Interviewer: Methionine is the standout residue of this target, a putative zinc ribbon domain-containing protein from Archaea. Its sequence is MVDCESCGMPMEKLGDFGGGKMENRFCVHCCDGEGNLKSREEVRSGMARFMMSPEGETMLGRKIESIEEAEKLAEAHMSNMPAWKD

The starting nanobody is QVQLVESGGGLVQTGDSLRLSCAASGRTSSIRGMGWFRQAPGKERELVAAILRLFSATYYADFAKGRFTISRDNAKNMLYLRMSSLKPEDTAVYYCAASRKNKYSSRPEDYDYWGQGTQVTVSS

Here is the predicted structure of the unmutated complex.
Amino acid sequence: MVDCESCGMPMEKLGDFGGGKMENRFCVHCCDGEGNLKSREEVRSGMARFMMSPEGETMLGRKIESIEEAEKLAEAHMSNMPAWKD
Amino acid sequence: QVQLVESGGGLVQTGDSLRLSCAASGRTSSIRGMGWFRQAPGKERELVAAILRLFSATYYADFAKGRFTISRDNAKNMLYLRMSSLKPEDTAVYYCAASRKNKYSSRPEDYDYWGQGTQVTVSS
């Protein structure tokens, strides 16, 4: 099991990897249909929406009340990820 | 097969600050969340603060809010708890704990790895 270098989500099975390619550094959620990394803005927005979803609320153990808060948290997290640190 | 070793405990005065450290070693890539728990004599082990690997989300028990800060240094595999404005009721053994789950929990039974604990004693 390895972590997506864009968002940090764990990747275990083939369907977790972008483009269905086990060598991909990035997960299916951070990639387009061809397995290429999305823009920083697209990844941030997707991550923020996940944080606000029922699944995100369960994982975090709390409710994120605004999209602005979620995007701020997503940006702070991404700035530490290998794909986005620079 | 993760080892956790706490340090930084000791005897301090009311109002003092203290920083606890927890060094993680072994299969640290399996760690998805970490936390500090404490146990005072005659009481159950209780969560002080927790931090998830994903989103670096932090959580604090009510008694810790505004006084304690949890932080993590991923490069050094270190977890920290900075405690300020310490009170006698903060006297306890403080434990570092780690979980393989991508989910917050305040329950000790949800943590897979534990340190030996470090004593913090706050005198009046």

How should we read the results?

Designer: Every structure, and every gain, loss or lack of change, is a computed estimate rather than a measurement.

Interviewer: What does R32K do in the binder's CDR1?

Designer: It is predicted to be deleterious. Lysine keeps the positive charge, but neither this mutant nor the starting nanobody has a reliable placement on the target, so contacts cannot say why.

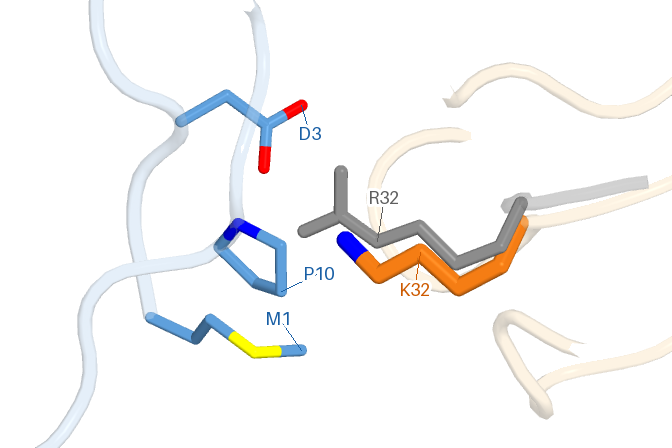
R32K near target M1, D3 and P10, with the old side chain gray, the new one orange and target residues blue. In every panel, a dashed line is a polar contact in that particular model; only those that persist from model to model count as bonds in the text.

Interviewer: And a hydrophobic replacement, R32I?

Designer: Predicted affinity falls, again without a trustworthy structure to explain it. The starting sequence remains the working design.

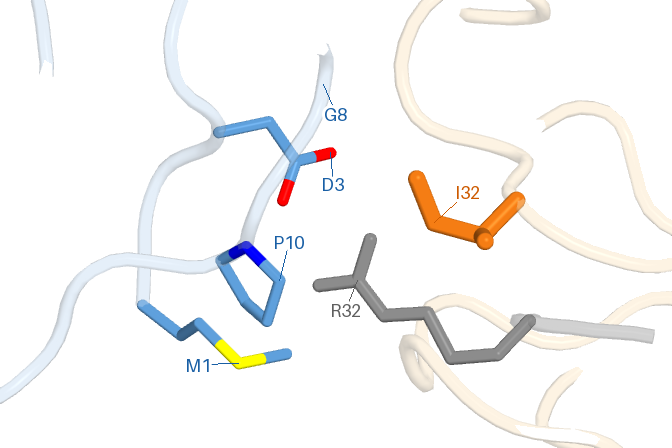
R32I with target M1, D3, G8 and P10.

Interviewer: What about N102M in CDR3?

Designer: This mutant is more likely to bind, by the model, and becomes the working design. A defined complex emerges, with the methionine against target P10 and M59. A flexible, nonpolar chain probably suits those residues better than asparagine's polar amide.

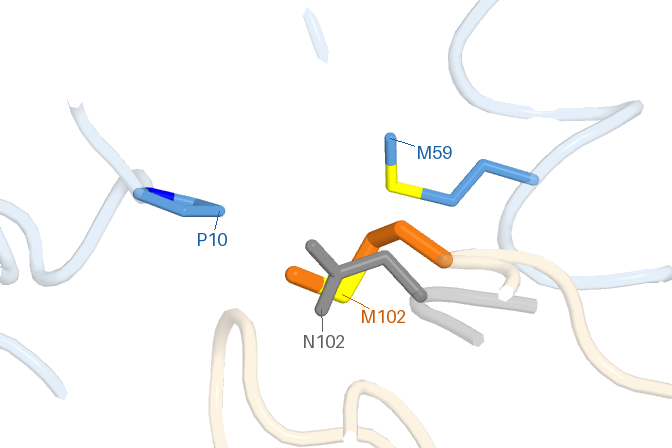
N102M beside target P10 and M59.

Interviewer: On that background, how does R32S fare?

Designer: Predicted affinity drops. In the working design, the arginine rests against target M1 and P10 and forms a salt bridge with E12. Serine has neither its reach nor its charge, and the placement becomes uncertain.

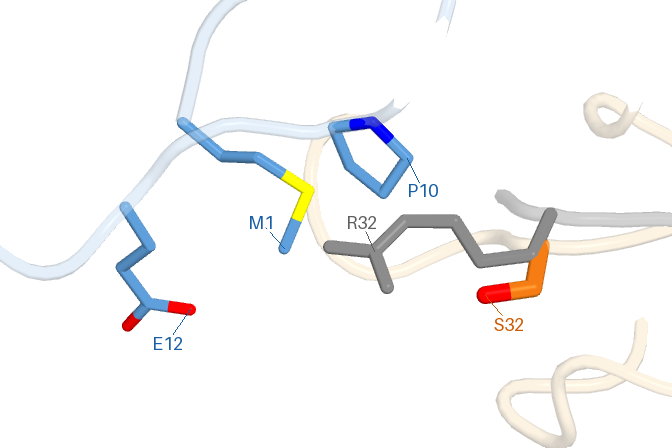
R32S with target M1, P10 and E12.

Interviewer: And K103E in CDR3?

Designer: The replacement is predicted to be deleterious. The lysine lies against target T58, whereas the mutant has no dependable fit. Reversing the charge may be responsible, though no salt bridge is seen here.

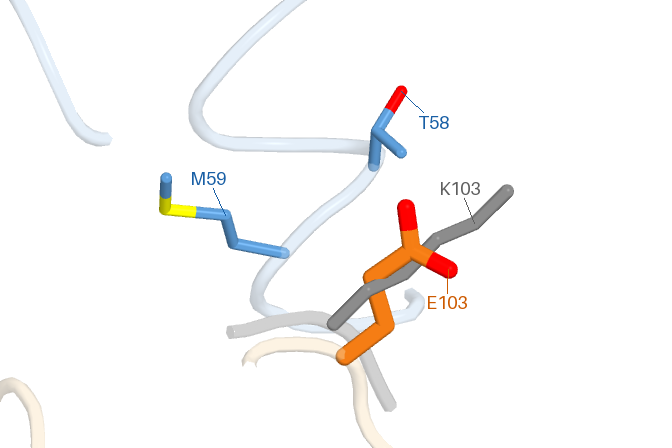
K103E near target T58 and M59.

Interviewer: What happens with R32T?

Designer: Binding becomes less likely, by the model. Threonine is presumably too short to reproduce arginine's contacts with target M1, P10 and E12, and no convincing complex forms.

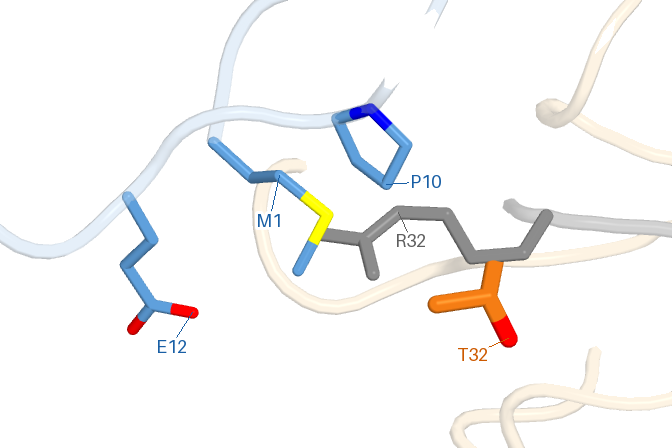
R32T alongside target M1, P10 and E12.

Interviewer: How about R32K together with M102F?

Designer: Predicted affinity falls, and the placement is lost. The pair alters both the arginine bridging to target E12 and the methionine touching target P10 and M59. R32K is unfavorable alone in the starting sequence, so phenylalanine's share is unclear.

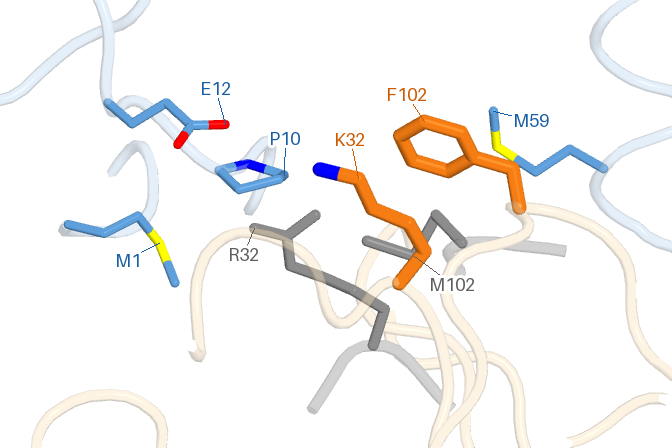
R32K and M102F with target M1, P10, E12 and M59.

Interviewer: And R53Y in CDR2 with Y104G in CDR3?

Designer: Together they are predicted to be deleterious. Binder R53 forms a salt bridge with target D3, and binder Y104 shares a backbone-to-backbone hydrogen bond with target M59. The mutant cannot be placed reliably. Losing the charge or loosening the loop with glycine could each contribute.

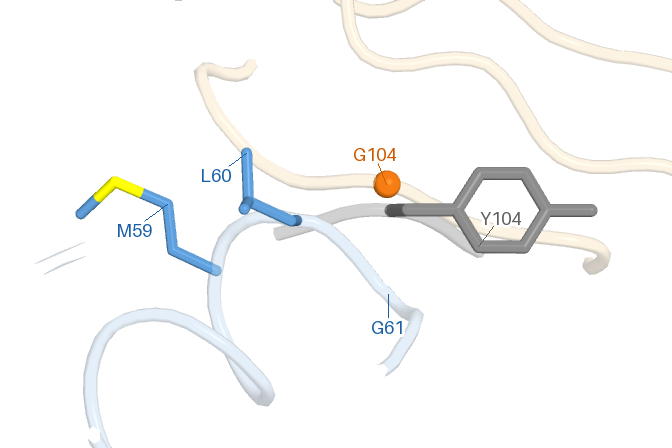
Y104G near target M59, L60 and G61.

Interviewer: What does K103R do?

Designer: It is predicted to be neutral, so lysine stays. Arginine keeps the contact with target T58, and binder F55 gains a backbone hydrogen bond to target H77. Taken with K103E, this suggests the position accepts either positive side chain more readily than a negative one.

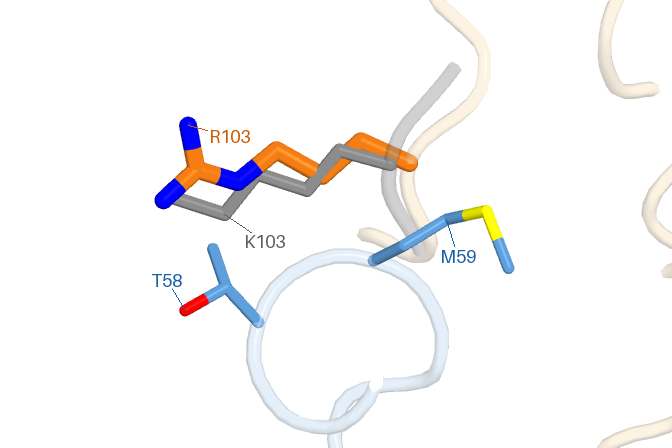
K103R beside target T58 and M59.

Interviewer: And S56K in CDR2?

Designer: Predicted affinity is about level, and serine stays. It only grazes target H77, and lysine finds no lasting partner. Elsewhere, binder R32 switches its salt bridge from target E12 to D3, and binder F55 gains contact with target L60 and the bond to H77. Binder L52 and L54 lose touch with target M59, so the shifts may cancel.

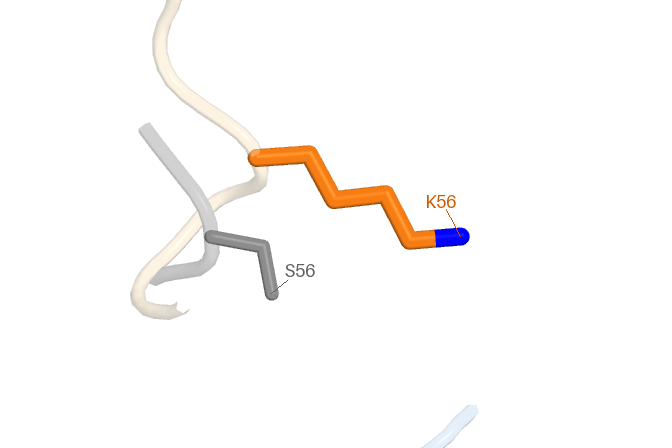
S56K, with no target residue close enough to draw.

Interviewer: What about Y59N, also in CDR2?

Designer: Predicted affinity rises sharply, making this the working design. Tyrosine lies against target L60 and hydrogen-bonds to its backbone, while asparagine keeps the bond without the ring. Binder F55 gains contact with target L60 and the bond to H77. Binder R32 trades target P10 and E12 for a salt bridge with D3, and binder L54 leaves target M59.

A smaller side chain may let the loop sit better. However, similar shifts accompany the neutral S56K, so they do not explain the size of the gain.

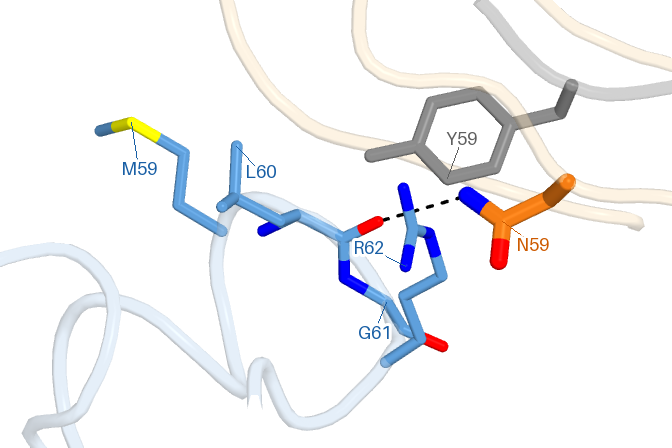
Y59N with target M59, L60, G61 and R62.

Interviewer: How does N59Q compare?

Designer: This mutant is less likely to bind, by the model. Glutamine bonds to the backbone of target G61 as well as L60, and touches R62. Binder L54 and M102 also gain contact with target M59. But binder F55 loses target L60, and binder T58 loses its backbone hydrogen bond to target R62. The extra length may displace neighbors that matter more.

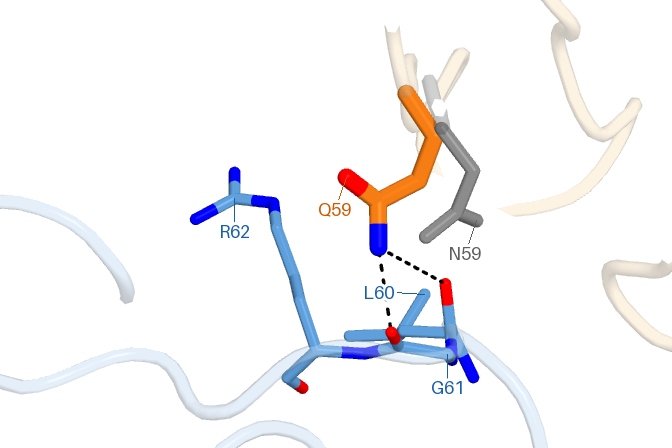
N59Q beside target L60, G61 and R62.

Interviewer: And Y104K in CDR3?

Designer: Predicted affinity falls steeply. In the working design, the tyrosine bonds backbone to backbone with target M59 and lies across L60 and G61. Lysine could in principle keep that bond, yet no reliable complex remains, which suggests the ring matters or the charge is unwelcome.

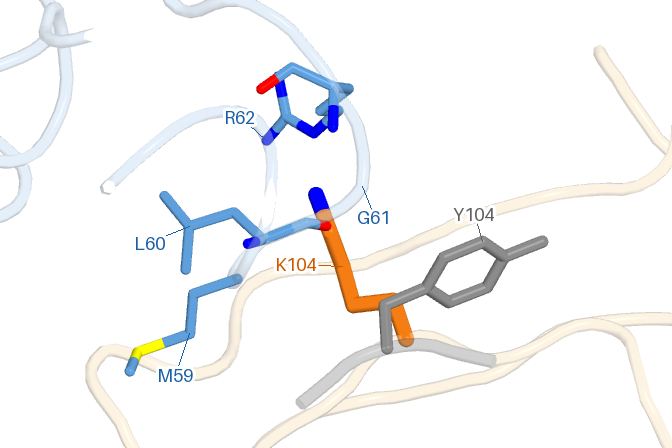
Y104K laid onto the earlier design's pose, with target M59, L60, G61 and R62.

Interviewer: What does L52E do in CDR2?

Designer: It is predicted to be strongly deleterious. Leucine nestles against target M59 and L60, and the mutant has no clear binding arrangement. Burying a carboxylate against those nonpolar side chains would probably be costly.

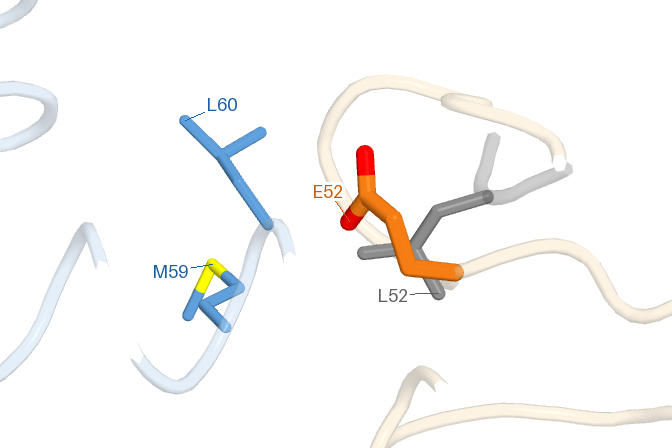
L52E near target M59 and L60.

Interviewer: And T58D in the binder's CDR2?

Designer: The prediction is neutral, so threonine stays. Aspartate keeps the backbone hydrogen bond to target R62 and adds a salt bridge with it. The cost of pulling water away from those charges may offset their attraction.

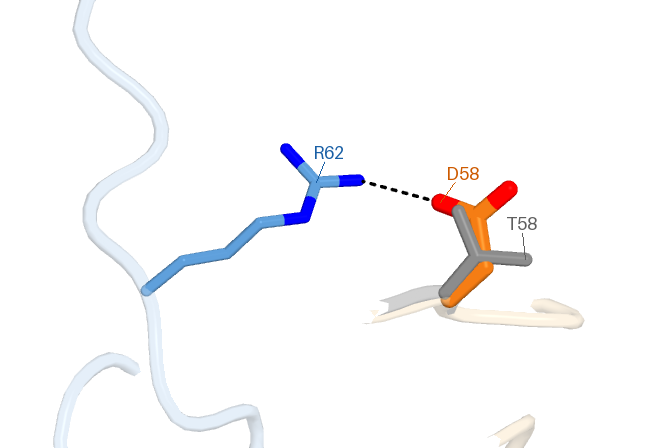
T58D beside target R62.

Interviewer: How about R53K with A57M, both in CDR2?

Designer: The pair is predicted to be beneficial, and both enter the working design. Lysine preserves the salt bridge with target D3. Where alanine only brushes target L60, methionine reaches L60, R62 and I64, and binder N59 now also touches target G61. Fuller packing is a plausible reason, but neither replacement appears alone, so the credit cannot be divided.

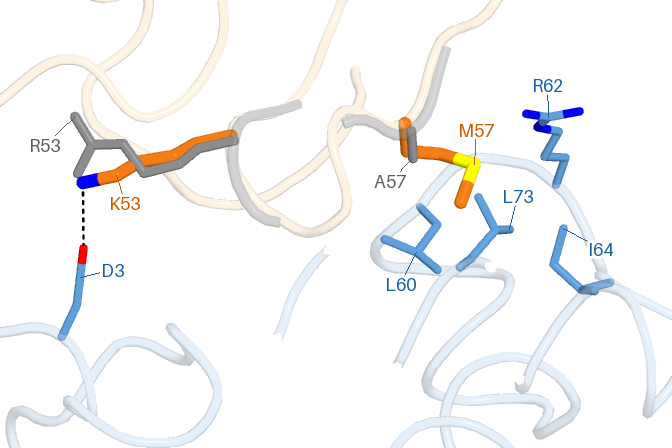
A57M and R53K with target D3, L60, R62, I64 and L73.

Interviewer: And L54Y in CDR2 with M102Y in CDR3?

Designer: That mutant is far less likely to bind, by the model. Binder L54 sits against target G8 and M9, and binder M102 against target P10. With both tyrosines, the placement is uncertain. The rings may be too bulky for this strand surface, though either replacement could be responsible.

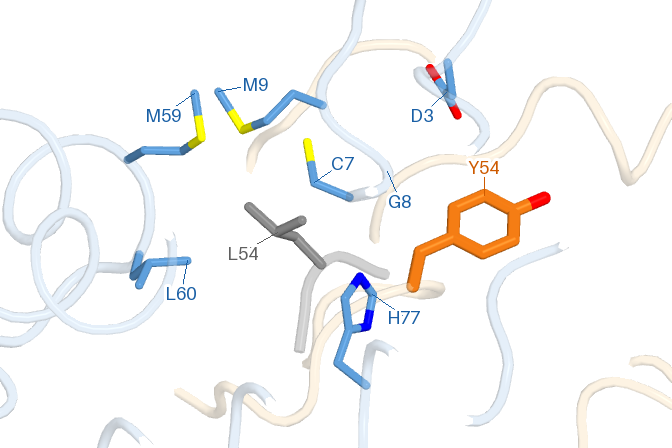
L54Y laid onto the earlier design's pose, with target D3, C7, G8, M9, M59, L60 and H77.

Interviewer: Which design comes out best overall?

Designer: The one carrying R53K, A57M, Y59N and N102M. By the model, it is far more likely to bind than the start, and its interface is predicted with confidence. Its sequence is QVQLVESGGGLVQTGDSLRLSCAASGRTSSIRGMGWFRQAPGKERELVAAILKLFSMTNYADFAKGRFTISRDNAKNMLYLRMSSLKPEDTAVYYCAASRKMKYSSRPEDYDYWGQGTQVTVSS

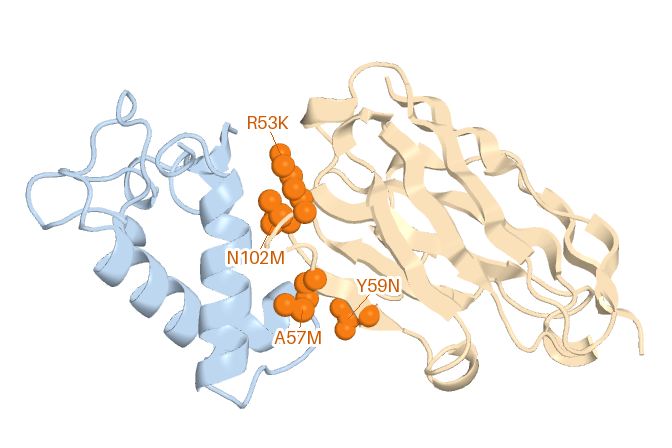
The whole final complex, with the target pale blue, the binder pale orange and side chains that differ from the start as orange spheres.

Interviewer: What does this target want from a binder?

Designer: The predictions favor a nonpolar cluster around target L60, built from binder L52, F55, M57 and Y104. F55 also meets target M47, F50, M51 and H77, although no mutant tests it. Along the target's strands, they favor leucine at binder position 54 against G8 and M9, and methionine at 102 against P10.

Hydrogen bonds involving the backbone frame that cluster, linking binder Y104 to target M59, binder T58 to target R62, and a compact asparagine at binder position 59 to target L60. Arginine at binder position 32 and a positive side chain at 53 pair with target D3. Adding lysine at binder position 56 or aspartate at 58 brings no predicted gain.

In the binder, the predictions argue against glutamate at 52 or 103, lysine at 104, the longer glutamine or tyrosine at 59, paired tyrosines at 54 and 102, and giving up R32, even for lysine.